# Fitting a helical minibinder to Efficient mitochondria targeting-associated protein 19

The chemical problem at this site is how to cover a long, largely greasy surface while accommodating the polar groups scattered through it. The target, Efficient mitochondria targeting-associated protein 19 from Leotiomycetes, presents helices rich in leucine, isoleucine and aromatic rings, interrupted by hydroxyls, a histidine and a few charges. Every structure and outcome here comes from computation, and none from measurement.

Target sequence: MATTILSRKRDLAYMIHFSISLPLMFLMDLQAIYPPAIVPGFMKALEGWYIENYHDQFFVTKPAFFQAFIASEILYQAPAMVIALRLLYTDSPKVPLVLLPYSMLIFATTATCMFEYSFWDIPLQQKIDLTTLYGPYLAISAFMFGDMSIRLNNVINAATTKLSSQSLSRLSRKDQ

Starting binder, 64 residues: DDDDELREALIEFVRPWMEYAIRRSARLYQKAVDDGASDEKKFAVLFPAFVQIRHYSGLLFLLQ

Modelled complex:
């Protein structure tokens, strides 16, 4: 009886997050590249309402750096989420190998968007409303980065201690 | 211990953001109802609210 997914609360939370975020990414973020003819009516209504009520100019003007971030969703983030789900489900010690760079990318891209809209000539209230959407994503990515850094550090510390112990044991035998 | 104090401070920092997001979403939904909006438009209000609440709930769960 190894650890269960329920006894690993952080890994469970990450699995739930990825299982929901991956489909939502294809439904919402990739609308920028889908031909309008294939987009279901309810998705068009969602995007229209979102722009109207949150004033998210990224979905209107679609600047080049924003399009690069969307490309990273297809090329990197989606594959990384799929791999992470498998690694989390199997309780693999390799999870930080995927999630550390993933979380850094999410933090950097989200922070870039938040920094950009902080300079928009719009009322402070609209910036606050955008922060209710972007802020928790920034916070989750920061938490994940810290968690994965700690896990990696623990693996390195354990390996370093083991190597030191092996070296001392070898030196003790040589003195005999 | 020291980790418990930091964890509690972070939870209390996040809580007002979640409460504001919920109140704002409720106001937007009530406005849609008062305006006689279609079921499709009312869903369009609720869907982003669900996404926000899920993110805040996930964040608060991670902080425990």
């Amino acid at each position: 009886m190894a650890t269960t997914i329920l006894s690993r609360k952080r890994d469970l939370a990450y699995m739930i997050h990825f299982s929901i975020s991956l489909p939502l990414m294809f439904l919402m973020d990739l609308q920028a590249i889908y031909p309008p003819a294939i987009v279901p009516g309810f998705m068009k209504a969602l995007e229209g309402w979102y722009i109207e009520n949150y004033h998210d100019q990224f979905f209107v003007t679609k600047p080049a750096f924003f399009q690069a971030f969307i490309a990273s969703e297809i090329l990197y983030q989606a594959p990384a989420m799929v791999i992470a789900l498998r690694l989390l489900y199997t309780d693999s010690p390799k999870v930080p190998l995927v999630l550390l760079p993933y979380s850094m990318l999410i933090f950097a891209t989200t922070a870039t968007c938040m920094f950009e809209y902080s300079f928009w000539d719009i009322p402070l209230q609209q910036k606050i409303d955008l922060t209710t959407l972007y802020g928790p994503y920034l916070a989750i990515s920061a938490f994940m980065f810290g968690d994965m850094s700690i896990r990696l550090n623990n693996v390195i510390n354990a390996a370093t201690t083991k190597l030191s112990s092996q070296s001392l044991s070898r030196l003790s035998r040589k003195d005999q | 211990d020291d980790d418990d104090e930091l964890r509690e401070a972070l939870i209390e920092f996040v809580r007002p953001w979640m409460e504001y997001a919920i109140r704002r979403s409720a106001r937007l939904y009530q406005k849609a109802v008062d305006d006689g909006a279609s079921d499709e438009k009312k869903f369009a209000v609720l869907f982003p609210a669900f996404v926000q609440i899920r993110h805040y709930s996930g964040l608060l769960f991670l902080l425990q």

The binder meets the target with helices 1 and 2. Each trial applies one or more swaps to the incumbent, the best design so far. Swaps are always in the binder, and target residues are marked as such.

## Trial 1: A44->R, F61->I, L62->F

Together, A44->R, F61->I and L62->F on helix 2 are predicted to be severely damaging. Originally, A44 rests against target L46 and W49, while F61 and L62 cover the area around target A13. The variant cannot be placed reliably, so there are no new contacts to read. Forcing a long, charged arginine into a hydrophobic spot is a plausible cause, but any of the swaps could contribute. The starting design stays.

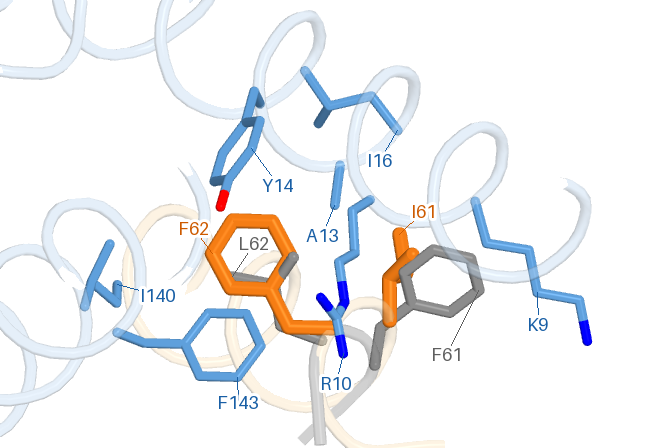
L62->F and F61->I near target K9, A13, Y14 and F143, with old side chains gray, new ones orange and target residues blue. These views use one predicted model apiece and draw its polar contacts as dashes; a bond that most other predictions lack is treated as absent in the text.

## Trial 2: R54->Y, H55->E

With R54->Y and H55->E on helix 2, predicted binding is improved. The arginine touched target I20, and the tyrosine reaches target I16 as well. Glutamate gives up histidine's contact with target I140, keeps target Y137 and hydrogen-bonds to target H17. A ring probably suits those isoleucines better than a charge does, though the new bond could also explain the gain. Both swaps are carried forward.

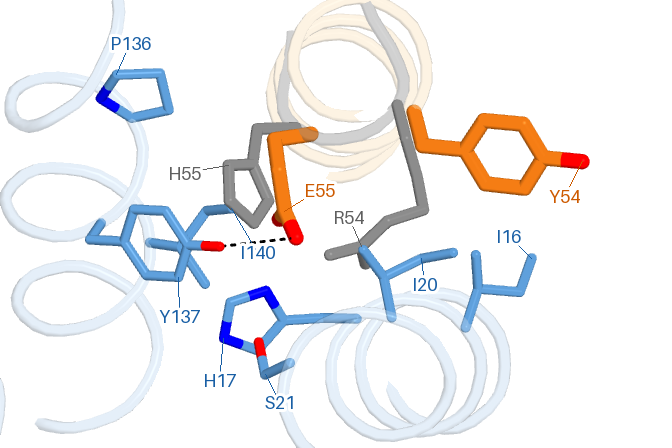
H55->E and R54->Y beside target I16, H17, I20 and Y137.

## Trial 3: Y56->F

Y56->F on helix 2 leaves predicted binding essentially unchanged. Removing the hydroxyl costs a hydrogen bond to the backbone of target T132, but the ring still lies against target T132 and P136. That bond apparently adds little, perhaps because water is a comparable partner. The incumbent keeps its tyrosine.

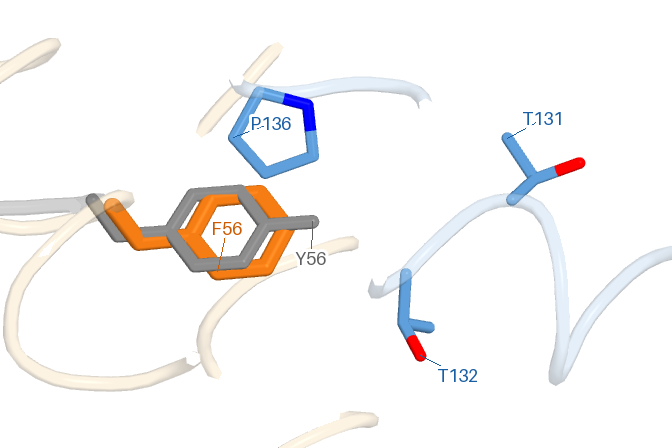
Y56->F with target T131, T132 and P136.

## Trial 4: R24->Y, E55->K

The pair R24->Y and E55->K comes out far behind in the prediction. On helix 1, tyrosine preserves the hydrogen bond to the backbone of target N53 but loses the salt bridge to target D129. Lysine abandons target H17 and bonds to the backbone of target L133. Binder Q52 also loses its bond to target Y54. Disrupted polar pairing may be responsible, although neither swap is isolated, and neither is kept.

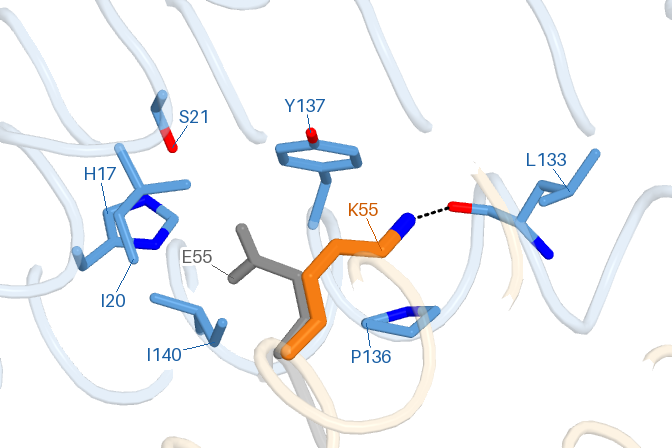
E55->K among target H17, L133, P136 and Y137.

## Trial 5: G58->F

G58->F on helix 2 is predicted to be tolerated, with no clear gain. Glycine only grazes target A13, whereas phenylalanine contacts target A13, Y14, H17 and I140. Meanwhile, binder Y54 replaces E55 as the hydrogen-bond partner of target H17, and L62 loses target R10 and A13. These rearrangements may cancel the benefit of filling the space. The incumbent stands.

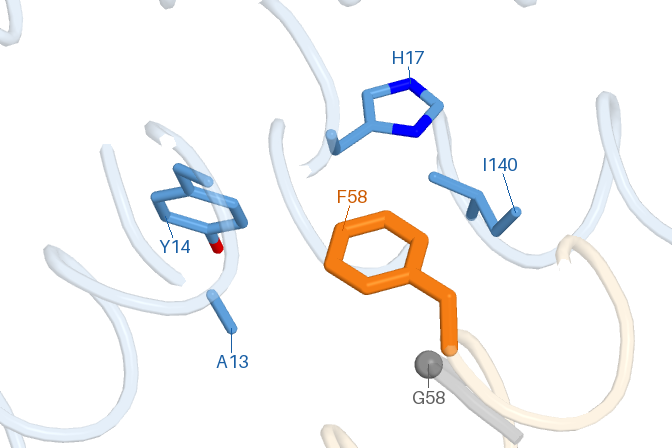
G58->F with target A13, Y14, H17 and I140.

## Trial 6: K41->R, G58->Y, L59->Y

The design with K41->R, G58->Y and L59->Y, all on helix 2, is predicted to bind much more weakly. Arginine largely loses lysine's contact with target W49. Y58 reaches target A13, H17 and I140, Y59 retains leucine's contacts with target A139 and I140, and E55 loses its hydrogen bond. Placing hydroxyls against mostly nonpolar surface may be costly, since they must shed water. The swaps are discarded.

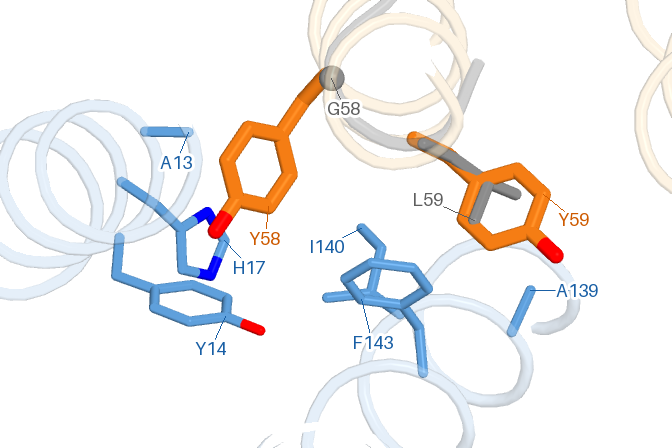
L59->Y and G58->Y near target A13, H17, A139 and I140.

## Trial 7: Q52->R, L59->P, L62->K

Predicted binding is sharply reduced by Q52->R, L59->P and L62->K. No trustworthy bound arrangement emerges, so only the old contacts offer clues. Q52 hydrogen-bonded to target Y54 and T132, and both leucines covered hydrophobic surface around target I140. Proline may distort helix 2, and the new charges may be hard to bury. Nothing is carried forward.

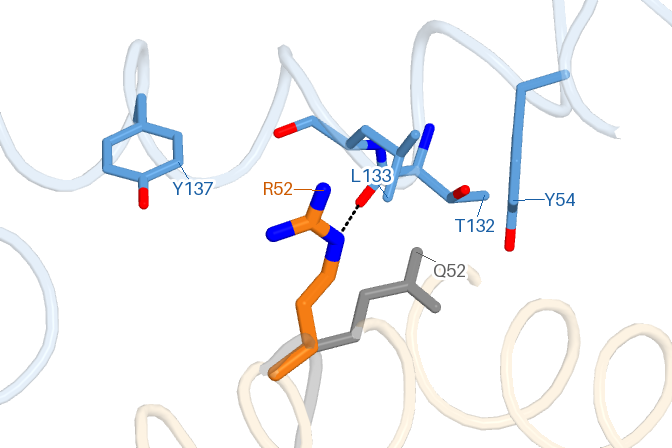
Q52->R with target Y54, T132, L133 and Y137.

## Trial 8: K41->F

On its own, K41->F is predicted to be damaging. Phenylalanine touches target W49 just as lysine did, but binder A44 loses its contact with that tryptophan. Pairing aromatic rings sounds attractive, yet here the new ring may compete with packing already in place. The incumbent retains K41.

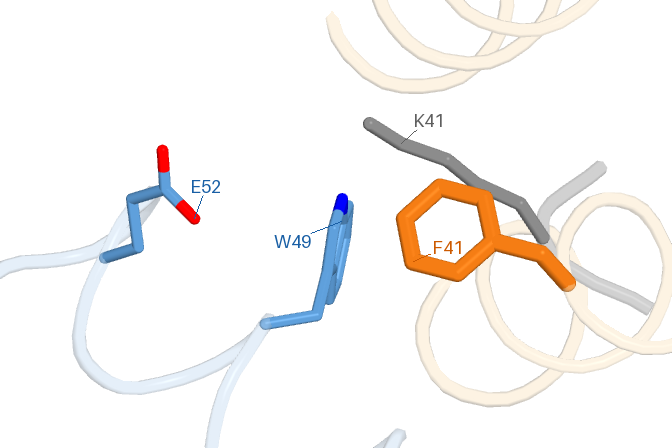
K41->F beside target W49 and E52.

## Trial 9: A21->N, K41->M, Y54->N

Combining A21->N, K41->M and Y54->N comes out about level in the prediction. On helix 1, N21 only brushes target T132, where alanine sat snugly. Methionine maintains contact with target W49, and N54 keeps target I20 while losing target I16. Binder Q52 also sheds its hydrogen bonds to the target. The contacts do not explain why these losses cost so little. The incumbent stays.

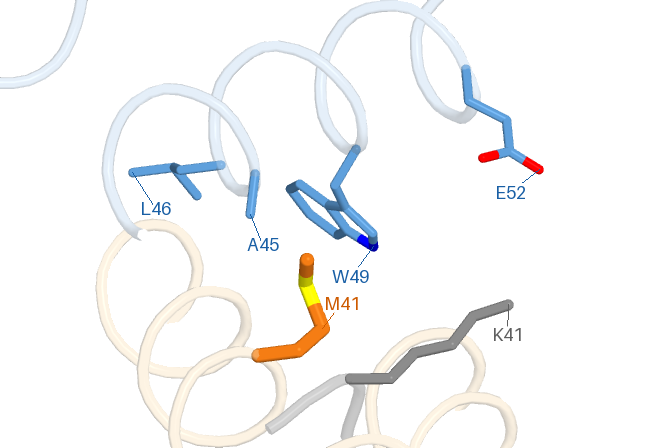
K41->M near target A45, L46 and W49.

## Trial 10: A21->S, K41->F

A21->S with K41->F is predicted to bind more weakly. Serine loosens alanine's contact with target T132. Phenylalanine again meets target W49 while A44 loses it, and binder F47 separates from target L46. Since K41->F fell behind alone, the serine need not be at fault. Both are dropped.

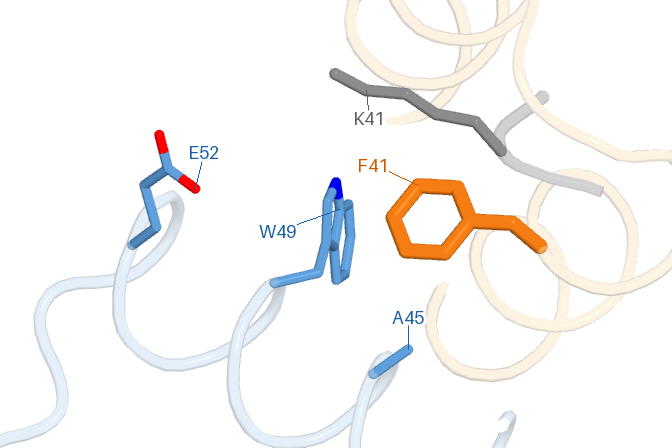
K41->F with target A45, W49 and E52.

## Trial 11: R24->L, S25->E, L28->I

The helix 1 swaps R24->L, S25->E and L28->I come out behind in the prediction. Leucine still touches target Y54 and D129 but cannot reproduce arginine's salt bridge or hydrogen bond. E25 gains a hydrogen bond to target Y54, and I28 adds contact with the same ring. Removing a positive charge and adding a negative one in the vicinity of target D129 may outweigh those gains. The incumbent is retained.

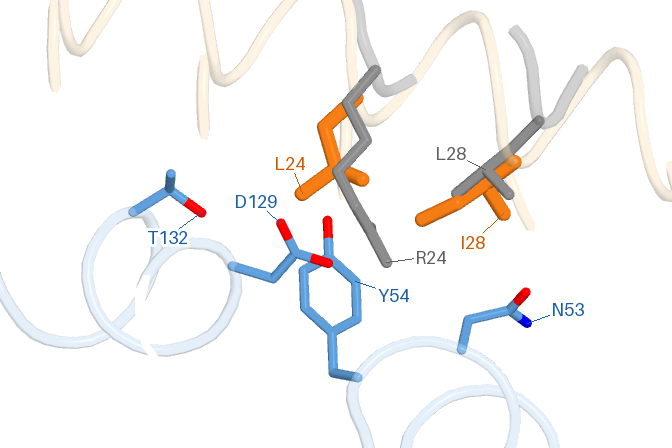
R24->L and L28->I near target N53, Y54 and D129.

## Trial 12: L62->A

L62->A, near the end of helix 2, is predicted to be highly damaging. Leucine spans target R10, A13, Y14, I140 and F143, a patch that alanine scarcely reaches. Binder F61 also loses target A13. This single swap suggests that leucine's hydrophobic bulk anchors the end of the helix. L62 stays.

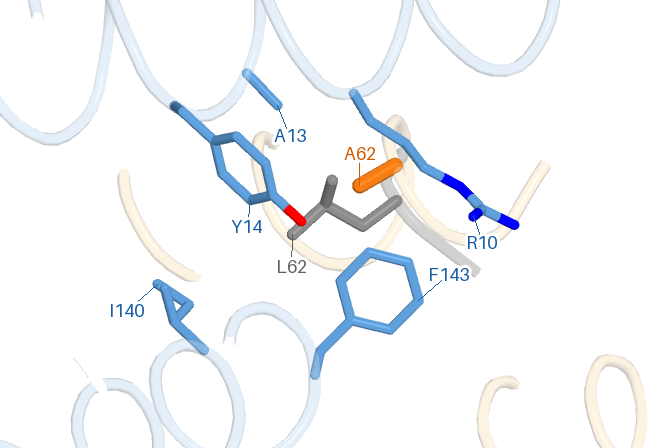
L62->A among target R10, A13, Y14, I140 and F143.

## Trial 13: K41->L, L62->A, L63->F

With K41->L, L62->A and L63->F, predicted binding is reduced. L41 keeps contact with target W49 and F63 with target F143, while A62 retains only target F143 from leucine's patch. The setback is smaller than for L62->A alone, so the other swaps seem to compensate partly, perhaps through new contacts of binder V51 with target I20 and F61 with target L12. None is adopted.

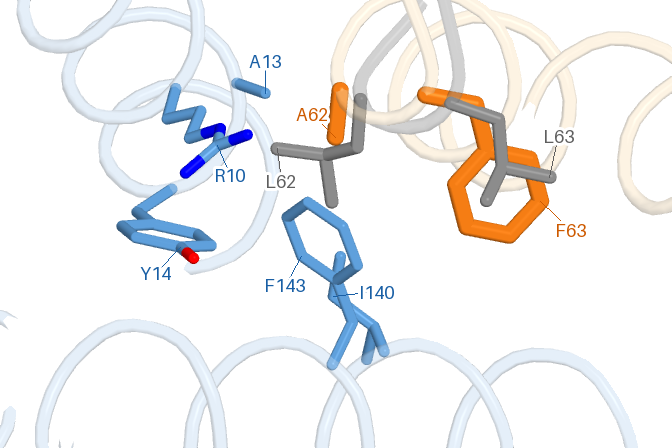
L62->A and L63->F near target Y14, I140 and F143.

## Trial 14: P48->V

P48->V on helix 2 is predicted to be advantageous. In the incumbent, proline makes only glancing contact with target Y54. Valine settles against both target W49 and Y54, although K41 loosens from the tryptophan. The branched hydrocarbon probably fits these rings better, and restoring a backbone NH may also steady the helix. This design becomes the incumbent.

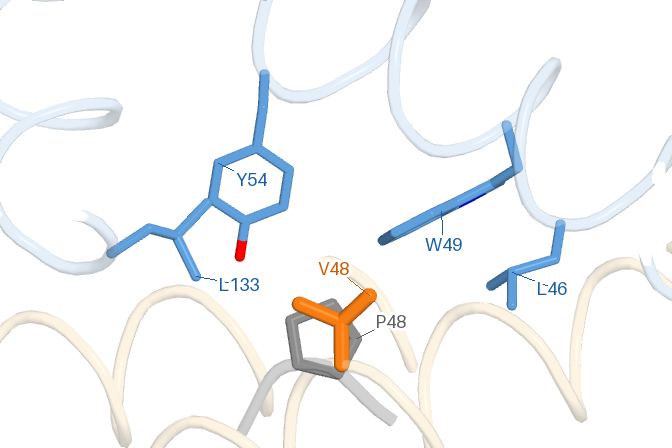
P48->V with target L46, W49, Y54 and L133.

## Trial 15: K41->D, E55->H, G58->F

The combination of K41->D, E55->H and G58->F is predicted to bind more tightly. Aspartate rests against target W49, which lysine now hardly reached. The restored histidine adds a hydrogen bond to target Y137 and contact with target I140, while F58 fills the space by target A13, Y14, H17 and I140. G58->F made little difference earlier, so any benefit from it presumably depends on the surrounding residues. All three swaps are carried forward.

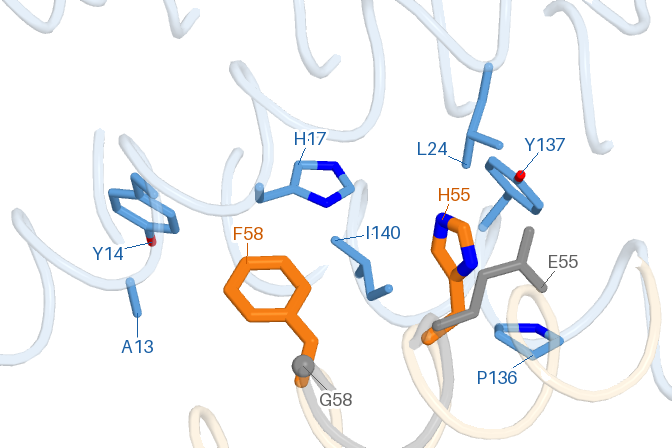
E55->H and G58->F among target A13, Y14, H17, Y137 and I140.

## Trial 16: R24->H

Predicted binding is about unchanged after R24->H. Histidine stays against target Y54 and D129 without arginine's salt bridge or hydrogen bonds, and binder L28 gains contact with target Y54. The salt bridge therefore looks dispensable here, which cautions against blaming its loss alone for trials 4 and 11. The incumbent keeps R24.

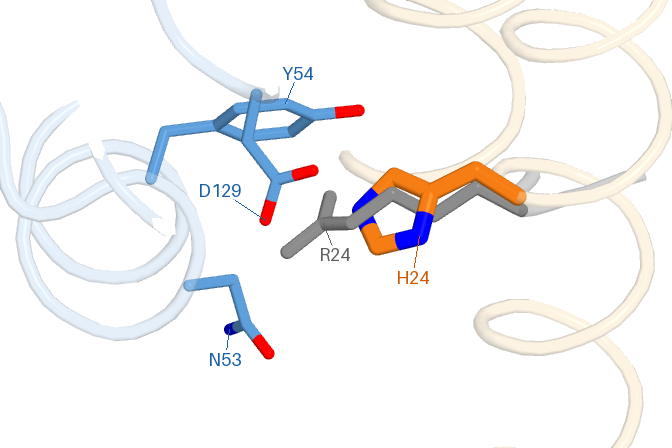
R24->H beside target N53, Y54 and D129.

## Trial 17: L63->F

L63->F is predicted to be tolerated, finishing level with the incumbent. Leucine had only a marginal contact with target F143, and phenylalanine makes a fuller one. So close to the binder's terminus, the added packing may be too exposed or mobile to matter. The swap is not kept.

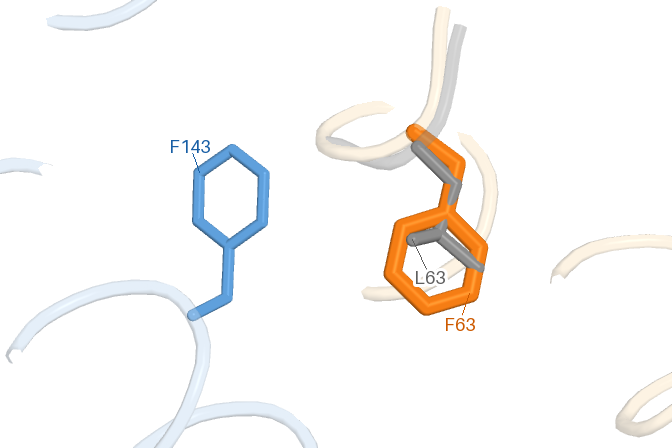
L63->F next to target F143.

## Trial 18: F61->Y

F61->Y on helix 2 comes out roughly even in the prediction. The ring remains on target A13 but loses target K9, and the hydroxyl finds no hydrogen-bond partner on the target. This position seems to accept either aromatic residue. F61 remains.

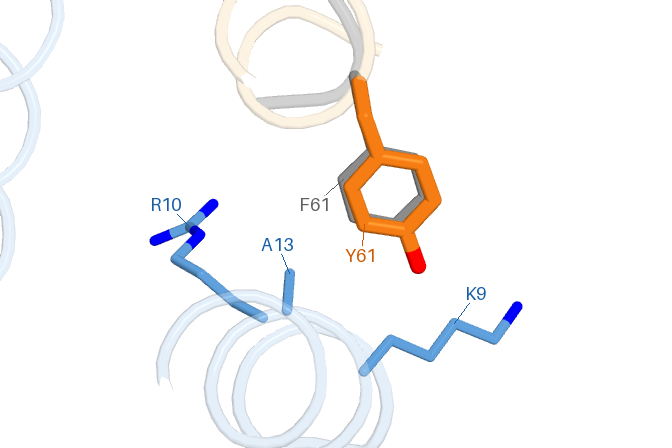
F61->Y near target K9, R10 and A13.

## Trial 19: A21->S, H55->F, F58->Y

A21->S, H55->F and F58->Y together greatly reduce predicted binding. Serine makes closer contact with target T132. F55 adds contact with target H17 but cannot keep the hydrogen bond to target Y137. Y58 bonds to the backbone of target A13 and loses target Y14, while binder Y54 no longer lies against target H17. Crowding around that histidine is a reasonable guess, though no swap can be singled out. The incumbent holds.

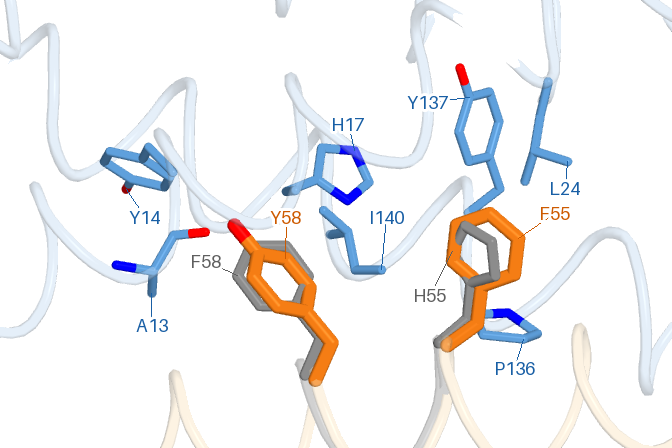
H55->F and F58->Y among target A13, Y14, H17 and Y137.

## What this target wants from a binder

The best design overall comes from trial 15 and is predicted to bind far more tightly than the start, with a confidently modelled interface. Its net changes are K41->D, P48->V, R54->Y and G58->F.

Final sequence: DDDDELREALIEFVRPWMEYAIRRSARLYQKAVDDGASDEDKFAVLFVAFVQIYHYSFLLFLLQ

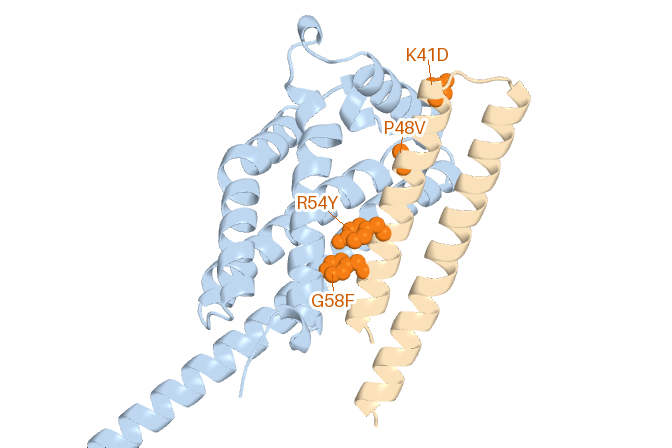
The final complex, with the target pale blue, the binder pale orange and side chains that differ from the start as orange spheres.

The predictions favor a long hydrophobic face on helix 2. At one end, compact A44, V45 and V48 meet target W49, while F47 covers target L24, L27, M28 and L46. Valine at 48 is the only gain traced to a single swap. At the other end, F58, L59, F61 and L62 cover the region around target A13, Y14, I140 and F143, with the clearest evidence for keeping leucine's bulk at 62.

Between these patches, the favored design combines packing with hydrogen bonds: binder Q52 to target Y54 and T132, binder Y54 to target H17, and binder H55 to target Y137. Helix 1 adds W17, Y20 and R24 around target I128, D129 and T132. Individual polar contacts appear negotiable, since histidine at 24 and phenylalanine at 56 are both tolerated.

The predictions disfavor alanine at 62 and phenylalanine at 41. Tyrosine at 58, lysine or phenylalanine at 55, proline or tyrosine at 59, and positive charges at 44, 52 or 62 also deserve caution, although they appear only alongside other swaps. Extra contact does not guarantee a predicted gain, so judge each larger side chain by what it displaces as well as what it touches.